# A nanobody on a MerR-family regulator: mutations across the interface

## The starting design and its seat on the target

The target is a MerR-family DNA-binding transcriptional regulator from Cryobacterium, possibly one domain of it. The binder is a nanobody.

Target sequence: MLIGEFAERTGLSQRTVRHYDEIHILQASGRSDSGYRLYAPADLDRARIIRSLRALSLTHPEIKDALTTLDLVDSDPDATVSTIRRDLAILISDIEARECSLREQVRVASGFVDLLRSL

Starting binder sequence: QVQLVESGGGSVQAGGSLRLSCAASGVTFSDYVMGWFRQAPGKQREFVAAIRVATGSTYYADSVKGRFTITRDNAKNTMYLQMDSLKPEDTAVYYCNAARYEGGRVKDDYWGQGTQVTVSS

Predicted structure:
Amino acid sequence: MLIGEFAERTGLSQRTVRHYDEIHILQASGRSDSGYRLYAPADLDRARIIRSLRALSLTHPEIKDALTTLDLVDSDPDATVSTIRRDLAILISDIEARECSLREQVRVASGFVDLLRSL
Amino acid sequence: QVQLVESGGGSVQAGGSLRLSCAASGVTFSDYVMGWFRQAPGKQREFVAAIRVATGSTYYADSVKGRFTITRDNAKNTMYLQMDSLKPEDTAVYYCNAARYEGGRVKDDYWGQGTQVTVSS
Repeated sequence: MLIGEFAERTGLSQRTVRHYDEIHILQASGRSDSGYRLYAPADLDRARIIRSLRALSLTHPEIKDALTTLDLVDSDPDATVSTIRRDLAILISDIEARECSLREQVRVASGFVDLLRSL
Repeated sequence: QVQLVESGGGSVQAGGSLRLSCAASGVTFSDYVMGWFRQAPGKQREFVAAIRVATGSTYYADSVKGRFTITRDNAKNTMYLQMDSLKPEDTAVYYCNAARYEGGRVKDDYWGQGTQVTVSS
């Protein structure tokens, strides 16, 4: 699919999609004969992962590193190789810490709304 | 220079306990994820446990979960592995590891020389 359809289906702007290709976190799967970017159905799944990581406030470098770990887990027939397993465990921990931070922010916001309603 | 020195290995009968120690020097301990790995003869090195020193968050391989406990002592720059309910399958050389991550990528990756753990029937 071309960038226009891909952007629509992912909810990303075309500028964001081009930027993700330039920084190598979501590269186009190919090029048309005219040189236009082509995206495959699997690229939709990768875009969904990137959106989730962005929603957790990961920076683009952090997302690139997380995707590298996920790619190694997926492509390694020995996914039990010790350092890849450690790296995945650390990624899970980092995401859990961000979840914990978000839960705390919800508690603070709820308490502040209660305060405002009491004035 | 970075040095990781393991101690506490030895021989024990099945059902017994051992406590491994890893003293780290030449690093800012709190920047690291400290870990234990093991390698039995003829097998690949496998992950055992890790602790993020700054937070105390721990991670365990399924094969040791509930039997092994990883801890740290920031004052001594030392990590520990308490190994309880030991099985012959736990026989291996145990390696201390120190890893520092930047944005999910390993920047530093240091290894100790290993300590032998032998569990007899």

Every structure and every binding outcome described here is computed, not measured.

Residues are numbered sequentially along each chain. The nanobody sits mostly against target helices, with one side of the site rich in charge (R85, R86, D87, D94) and a small oily spot at I90. In CDR2, binder R52 forms a salt bridge with target D94, while binder Y59 lies against A89, I90 and S93 and hydrogen-bonds to S93. In CDR3, binder D109 forms a salt bridge with target R86, N97 hydrogen-bonds to R86, Y101 hydrogen-bonds to R86 and D87 and covers I90, and R105 rests on D65. CDR1 contributes V33, also against I90. Framework residues F37, F47 and W111 fill in around target S82, T83, R85 and R86.

## CDR2 against the I90 to D94 stretch

Round 1 combines R52N and Y59N. In the template, binder R52 pairs with target D94, and Y59 covers A89, I90 and S93 with a hydrogen bond to S93. When R52N and Y59N are introduced into the template, binding to the target is predicted to weaken. The model gives no reliable placement for either asparagine. Loss of the positive charge facing D94 may contribute, but the two mutations cannot be separated. The template stays.

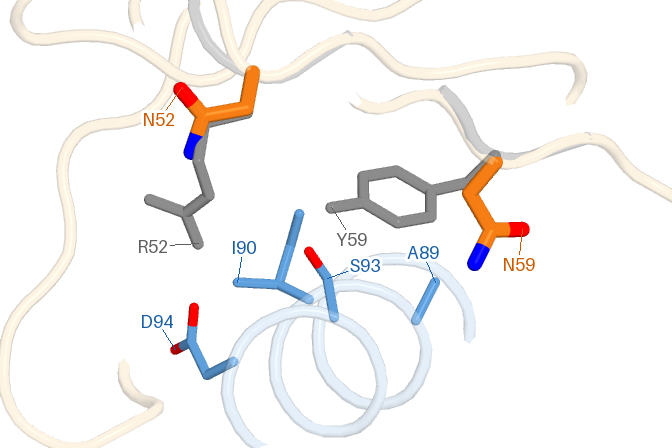
Close-up of R52N and Y59N laid onto the earlier design's pose, with the old side chains in gray, the new ones in orange and target residues A89, I90, S93 and D94 in blue. Throughout, dashed lines are the polar contacts of just the one model drawn; a bond that most other predictions lack is treated as absent in the text.

Round 2 combines S57N in CDR2 with Y101D in CDR3. Binder S57 only grazes target S93; Y101 hydrogen-bonds to R86 and D87 and covers I90. The S57N and Y101D variant, modelled in complex with the target, is seemingly a far stronger binder, and it becomes the template. Neither new side chain holds a steady contact. Binder A50 now reaches R86, while V33 leaves I90, R52 loses its salt bridge with D94 and Y59 its hydrogen bond to S93. These contacts do not explain the gain, nor show which mutation matters.

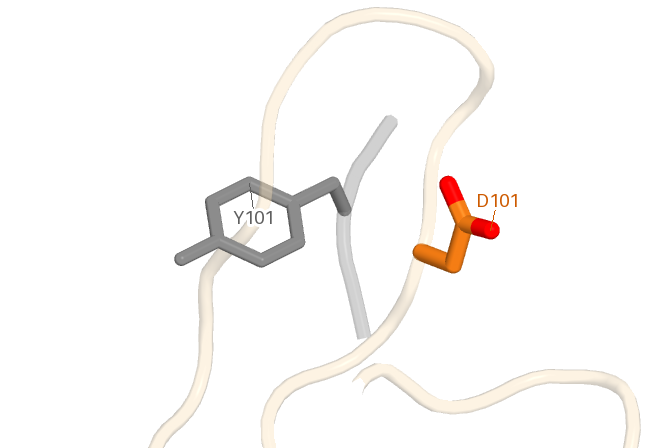
Close-up of Y101D, with the old binder laid onto the new pose and no target residue near enough to be drawn.

Round 3 tests Y59R. Binder Y59 now lies against target I90 and S93. The binder bearing Y59R is predicted to stick to the target far worse than the template, which is kept. Where the arginine would settle is unclear. A likely reason is that it brings a positive charge to an oily spot, with target R85 and R86 close by.

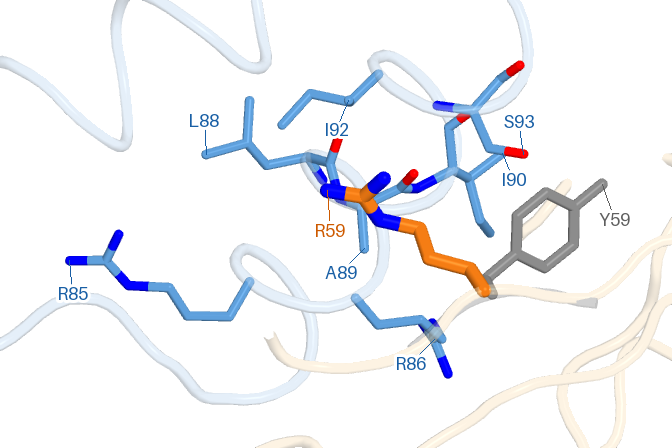
Close-up of Y59R laid onto the earlier design's pose, near target residues R85, R86, A89, I90 and S93.

Round 4 tests R52V. In this template, binder R52 makes only slight contact with target I90. Carrying R52V, the binder is expected to attach to the target far less firmly, so the mutation is dropped. The valine has no dependable modelled position. The slight contact cannot account for so large a loss; the missing positive charge, near acidic D94, is one possible cause.

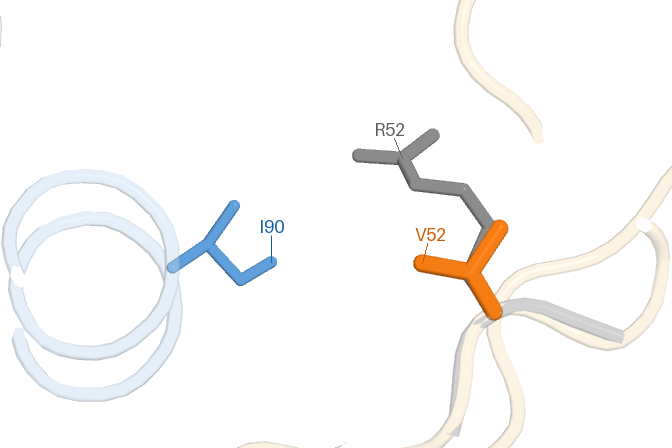
Close-up of R52V laid onto the earlier design's pose, beside target residue I90.

## CDR3 around R86, with CDR2 alongside

Round 5 tests D109I. Binder D109 forms a salt bridge with target R86. Benchmarked against the template, the D109I variant ranks far lower for predicted binding, and the template is unchanged. No new contacts can be assigned with confidence. Isoleucine has no charge to offer R86, which probably explains much of the loss.

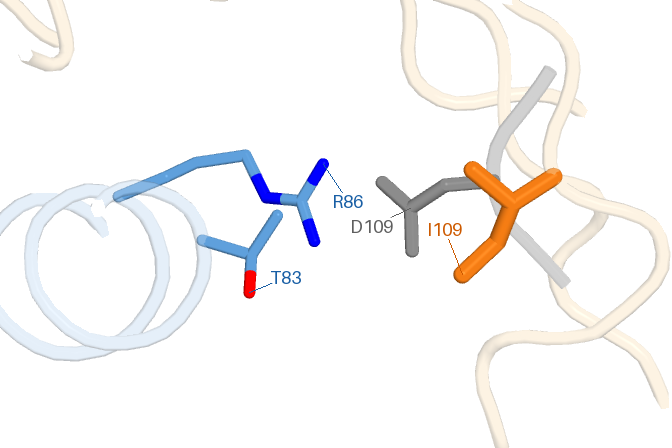
Close-up of D109I laid onto the earlier design's pose, with target residues T83 and R86.

Round 6 tests Y59K. Binder Y59 still covers target I90 and S93. When Y59K is introduced into the template, predicted binding to the target is greatly weakened, and the template stands. The lysine's position is uncertain. As with arginine here, a positive charge probably sits poorly beside I90 and the nearby target arginines.

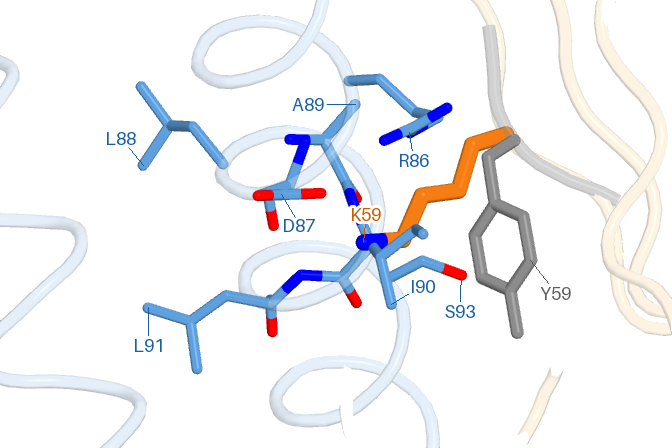
Close-up of Y59K laid onto the earlier design's pose, near target residues R86, A89, I90 and S93.

Round 7 tests D109Y, again replacing the partner of target R86. The D109Y variant, modelled in complex with the target, is seemingly a weaker binder, and it is not carried forward. Y109 does find contacts: it lies against T83 and R86 and hydrogen-bonds to R86. Tyrosine is neutral, however, so these probably do not make up for the lost salt bridge.

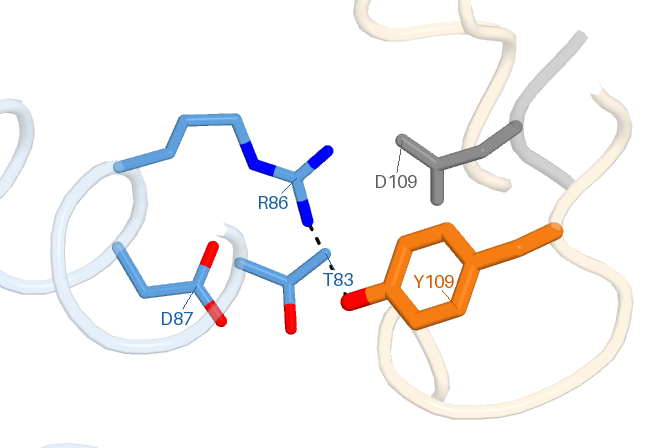
Close-up of D109Y, with target residues T83, R86 and D87.

Round 8 tests K107R, at a CDR3 position with no steady target contact. The binder bearing K107R is predicted to stick to the target about as well as the template, which is retained. R107 makes no steady contact either. The mutation keeps the positive charge and touches nothing, which fits the flat result.

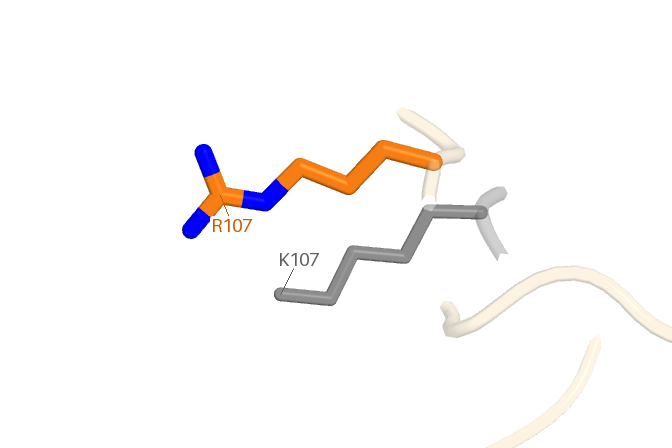
Close-up of K107R, with no target residue near enough to be drawn.

Round 9 tests R52I. Binder R52 still has only its slight touch on target I90. Carrying R52I, the binder is expected to attach to the target far less firmly, and the template remains. Isoleucine's placement is not trustworthy. The result again exceeds what the visible contact would suggest, and loss of positive charge is again a plausible cause.

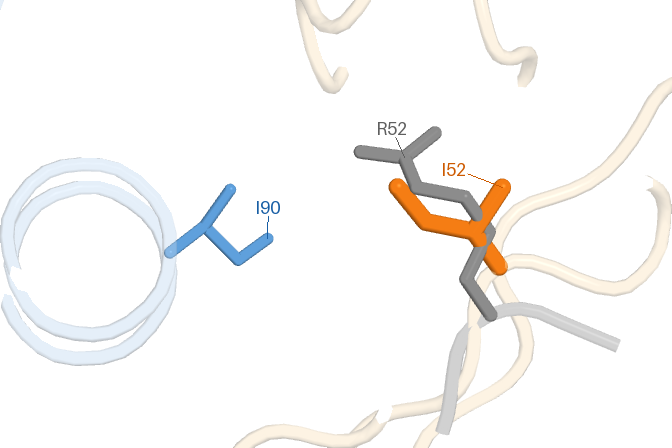
Close-up of R52I, beside target residue I90.

Round 10 combines Y59S and D109Y. Binder Y59 covers target I90 and S93, and D109 holds the salt bridge with R86. Benchmarked against the template, the variant with Y59S and D109Y ranks far lower for predicted binding and is set aside. Neither new residue can be placed confidently. D109Y alone gave a smaller predicted loss, so Y59S may add to the damage, perhaps by removing a large aromatic surface.

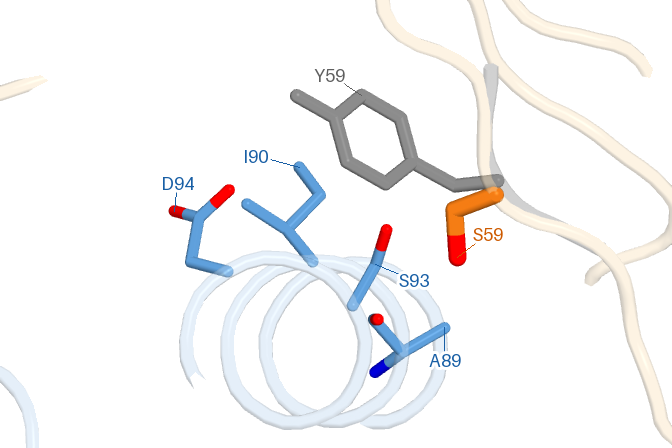
Close-up of Y59S laid onto the earlier design's pose, near target residues A89, I90, S93 and D94.

Round 11 tests N97F. Binder N97 hydrogen-bonds to target R86. When N97F is introduced into the template, binding to the target is predicted to weaken, and the template is kept. F97 lies against R86, but F47 loses its contact with R85 and A50 its contact with R86. The phenylalanine side chain cannot hydrogen-bond, a likely part of the loss.

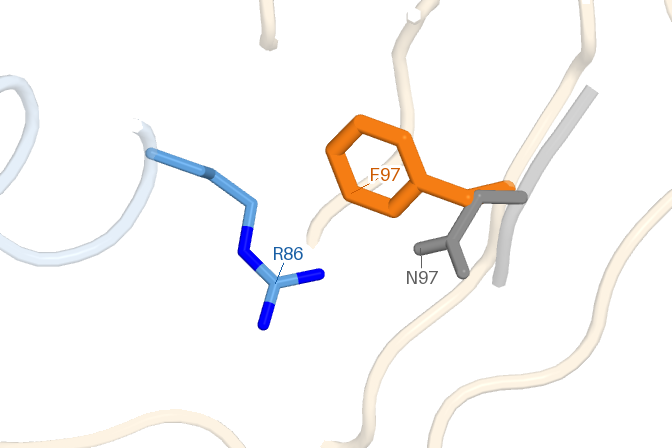
Close-up of N97F, with target residue R86.

## The far side of CDR3 and its neighbours

Round 12 tests V106T. Binder V106 only brushes target R86 and D87. The V106T variant, modelled in complex with the target, is seemingly a stronger binder, and it becomes the template. T106 hydrogen-bonds to both R86 and D87. Elsewhere, R52 regains its salt bridge with D94 and D109 also rests on T83. Threonine's hydroxyl can form hydrogen bonds that valine's side chain cannot, the likeliest source of the gain.

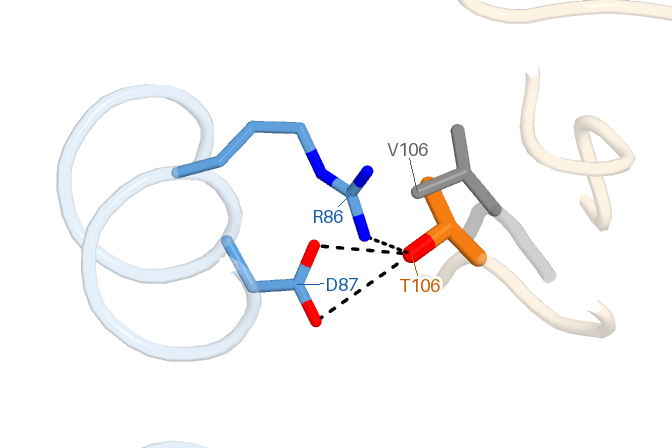
Close-up of V106T, with target residues R86 and D87.

Round 13 tests T106N, replacing the residue that hydrogen-bonds to target R86 and D87. The binder bearing T106N is predicted to stick to the target worse than the template, which stays. N106 makes no steady contact, and D109 leaves T83. Asparagine is polar too, so polarity alone seems insufficient; its different size and shape may matter.

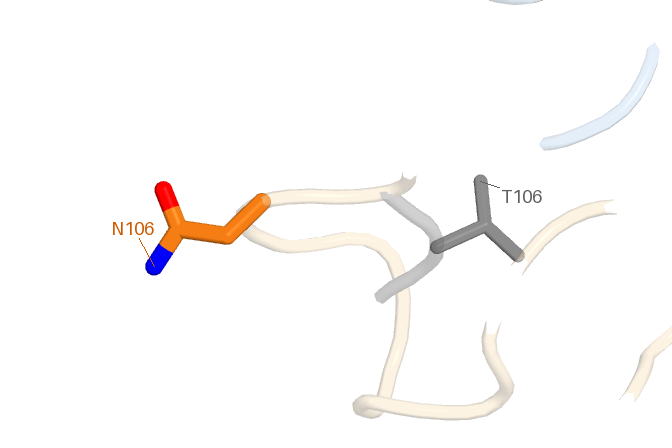
Close-up of T106N, with the old binder laid onto the new pose and no target residue near enough to be drawn.

Round 14 tests Y59G. Binder Y59 covers target I90 and S93 and now hydrogen-bonds to D94. Carrying Y59G, the binder is expected to attach to the target with about equal firmness, and the template is not replaced. G59 only grazes A89 and I90. Meanwhile V33 and A50 move onto I90 and F47 onto S82, though D109 loses T83. The neighbours' new contacts may compensate for the missing side chain.

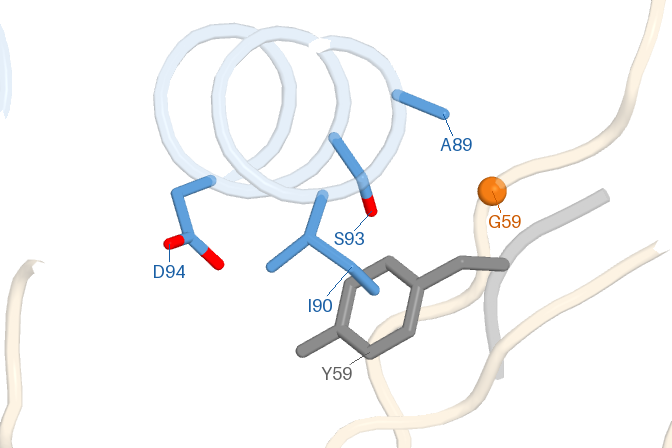
Close-up of Y59G, with target residues A89, I90, S93 and D94.

Round 15 tests D101Y, at a position where binder D101 has no steady contact. Benchmarked against the template, the D101Y variant ranks higher for predicted binding and becomes the template. Y101 covers target I90, R45 hydrogen-bonds to S82, the backbone of G104 hydrogen-bonds to T69, and R105 moves from D65 to L72. In exchange, R52 and Y59 lose their polar contacts with D94. An aromatic ring probably suits oily I90 better than a charged aspartate does. Round 2 moved this position the other way, but with S57N alongside and V106 still in place.

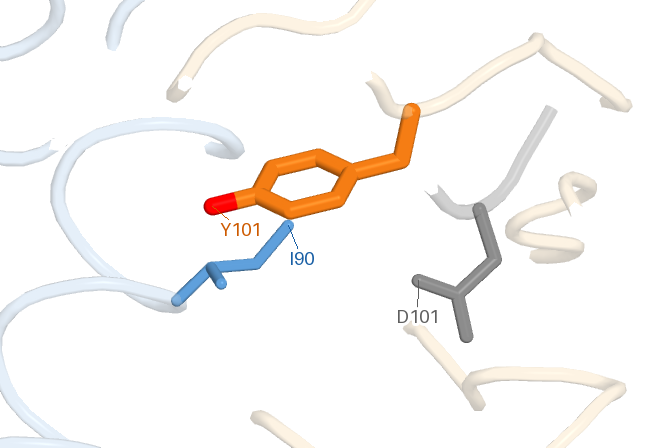
Close-up of D101Y, with target residue I90.

Round 16 tests R105N. Binder R105 lies along target T68 and L72. When R105N is introduced into the template, binding to the target is predicted to weaken, and the template holds. N105 shifts to D65. Y101 leaves I90, and the backbone hydrogen bonds from G104 to T69 and from T106 to D87 disappear. Asparagine is shorter, so it probably cannot cover the same surface.

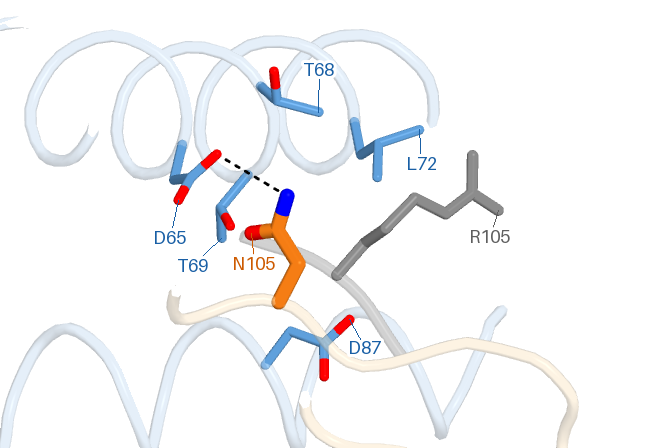
Close-up of R105N, with target residues D65, T68, T69, L72 and D87.

Round 17 tests Y101Q, replacing the tyrosine that covers target I90. The Y101Q variant, modelled in complex with the target, is seemingly a weaker binder, so the template is unchanged. Q101 only skims D87 and I90. Glutamine lacks an aromatic ring, and probably gives I90 too little oily cover.

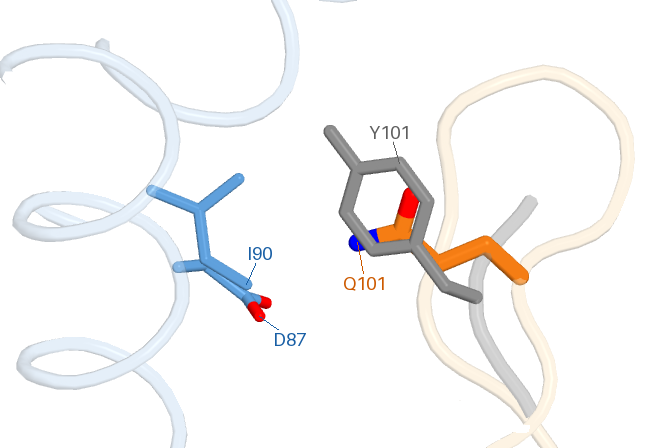
Close-up of Y101Q, with target residues D87 and I90.

Round 18 combines R105N and T106W. Binder R105 lies along target T68 and L72; T106 touches R86 and D87, hydrogen-bonds to both, and adds a backbone hydrogen bond to D87. The binder bearing R105N and T106W is predicted to stick to the target far worse than the template, which is kept. N105 finds no steady contact. W106 keeps D87 but loses R86, and contacts from R45, Y101 and G104 also vanish. R105N alone cost less, so the bulky tryptophan probably adds to the loss.

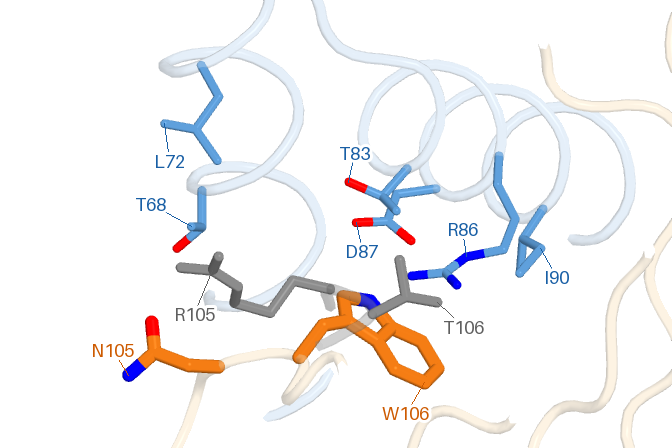
Close-up of R105N and T106W, with target residues T68, L72, R86, D87 and I90.

## The final interface

The best design is the one from round 15. It differs from the start by S57N and V106T, since position 101 has returned to tyrosine. It is predicted to bind far better than the starting design, with moderate confidence in its modelled interface.

Final binder sequence: QVQLVESGGGSVQAGGSLRLSCAASGVTFSDYVMGWFRQAPGKQREFVAAIRVATGNTYYADSVKGRFTITRDNAKNTMYLQMDSLKPEDTAVYYCNAARYEGGRTKDDYWGQGTQVTVSS

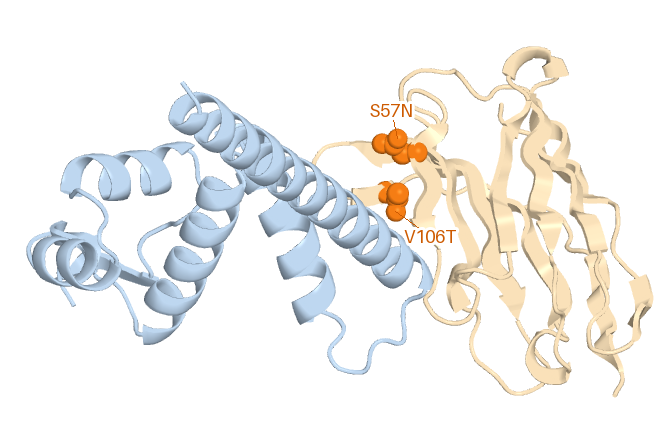
The whole final complex, with the target in pale blue, the binder in pale orange and the side chains that differ from the start as orange spheres.

## What this target wants from a binder

The predictions favor a binder that meets target R86 with negative charge and hydrogen bonds. Position 109 should stay aspartate: isoleucine and tyrosine both lose, even though tyrosine still touches R86. Position 97 favors asparagine over phenylalanine. Position 106 favors threonine, a small hydroxyl residue that reaches R86 and D87; valine and asparagine do less well, and tryptophan looks poor, though it was tried only with R105N.

I90 favors aromatic cover. With T106 in place, tyrosine at 101 beats both aspartate and glutamine. At 59, tyrosine is a sound choice and positive charge is best avoided; glycine is tolerated in one template, while asparagine and serine were tried only beside other mutations.

Position 105 favors a long arginine along T68 and L72. Position 52 favors arginine over valine and isoleucine, even when its salt bridge with D94 is absent from the model. Position 107 accepts lysine or arginine. The value of S57N remains open, because it was never tested alone.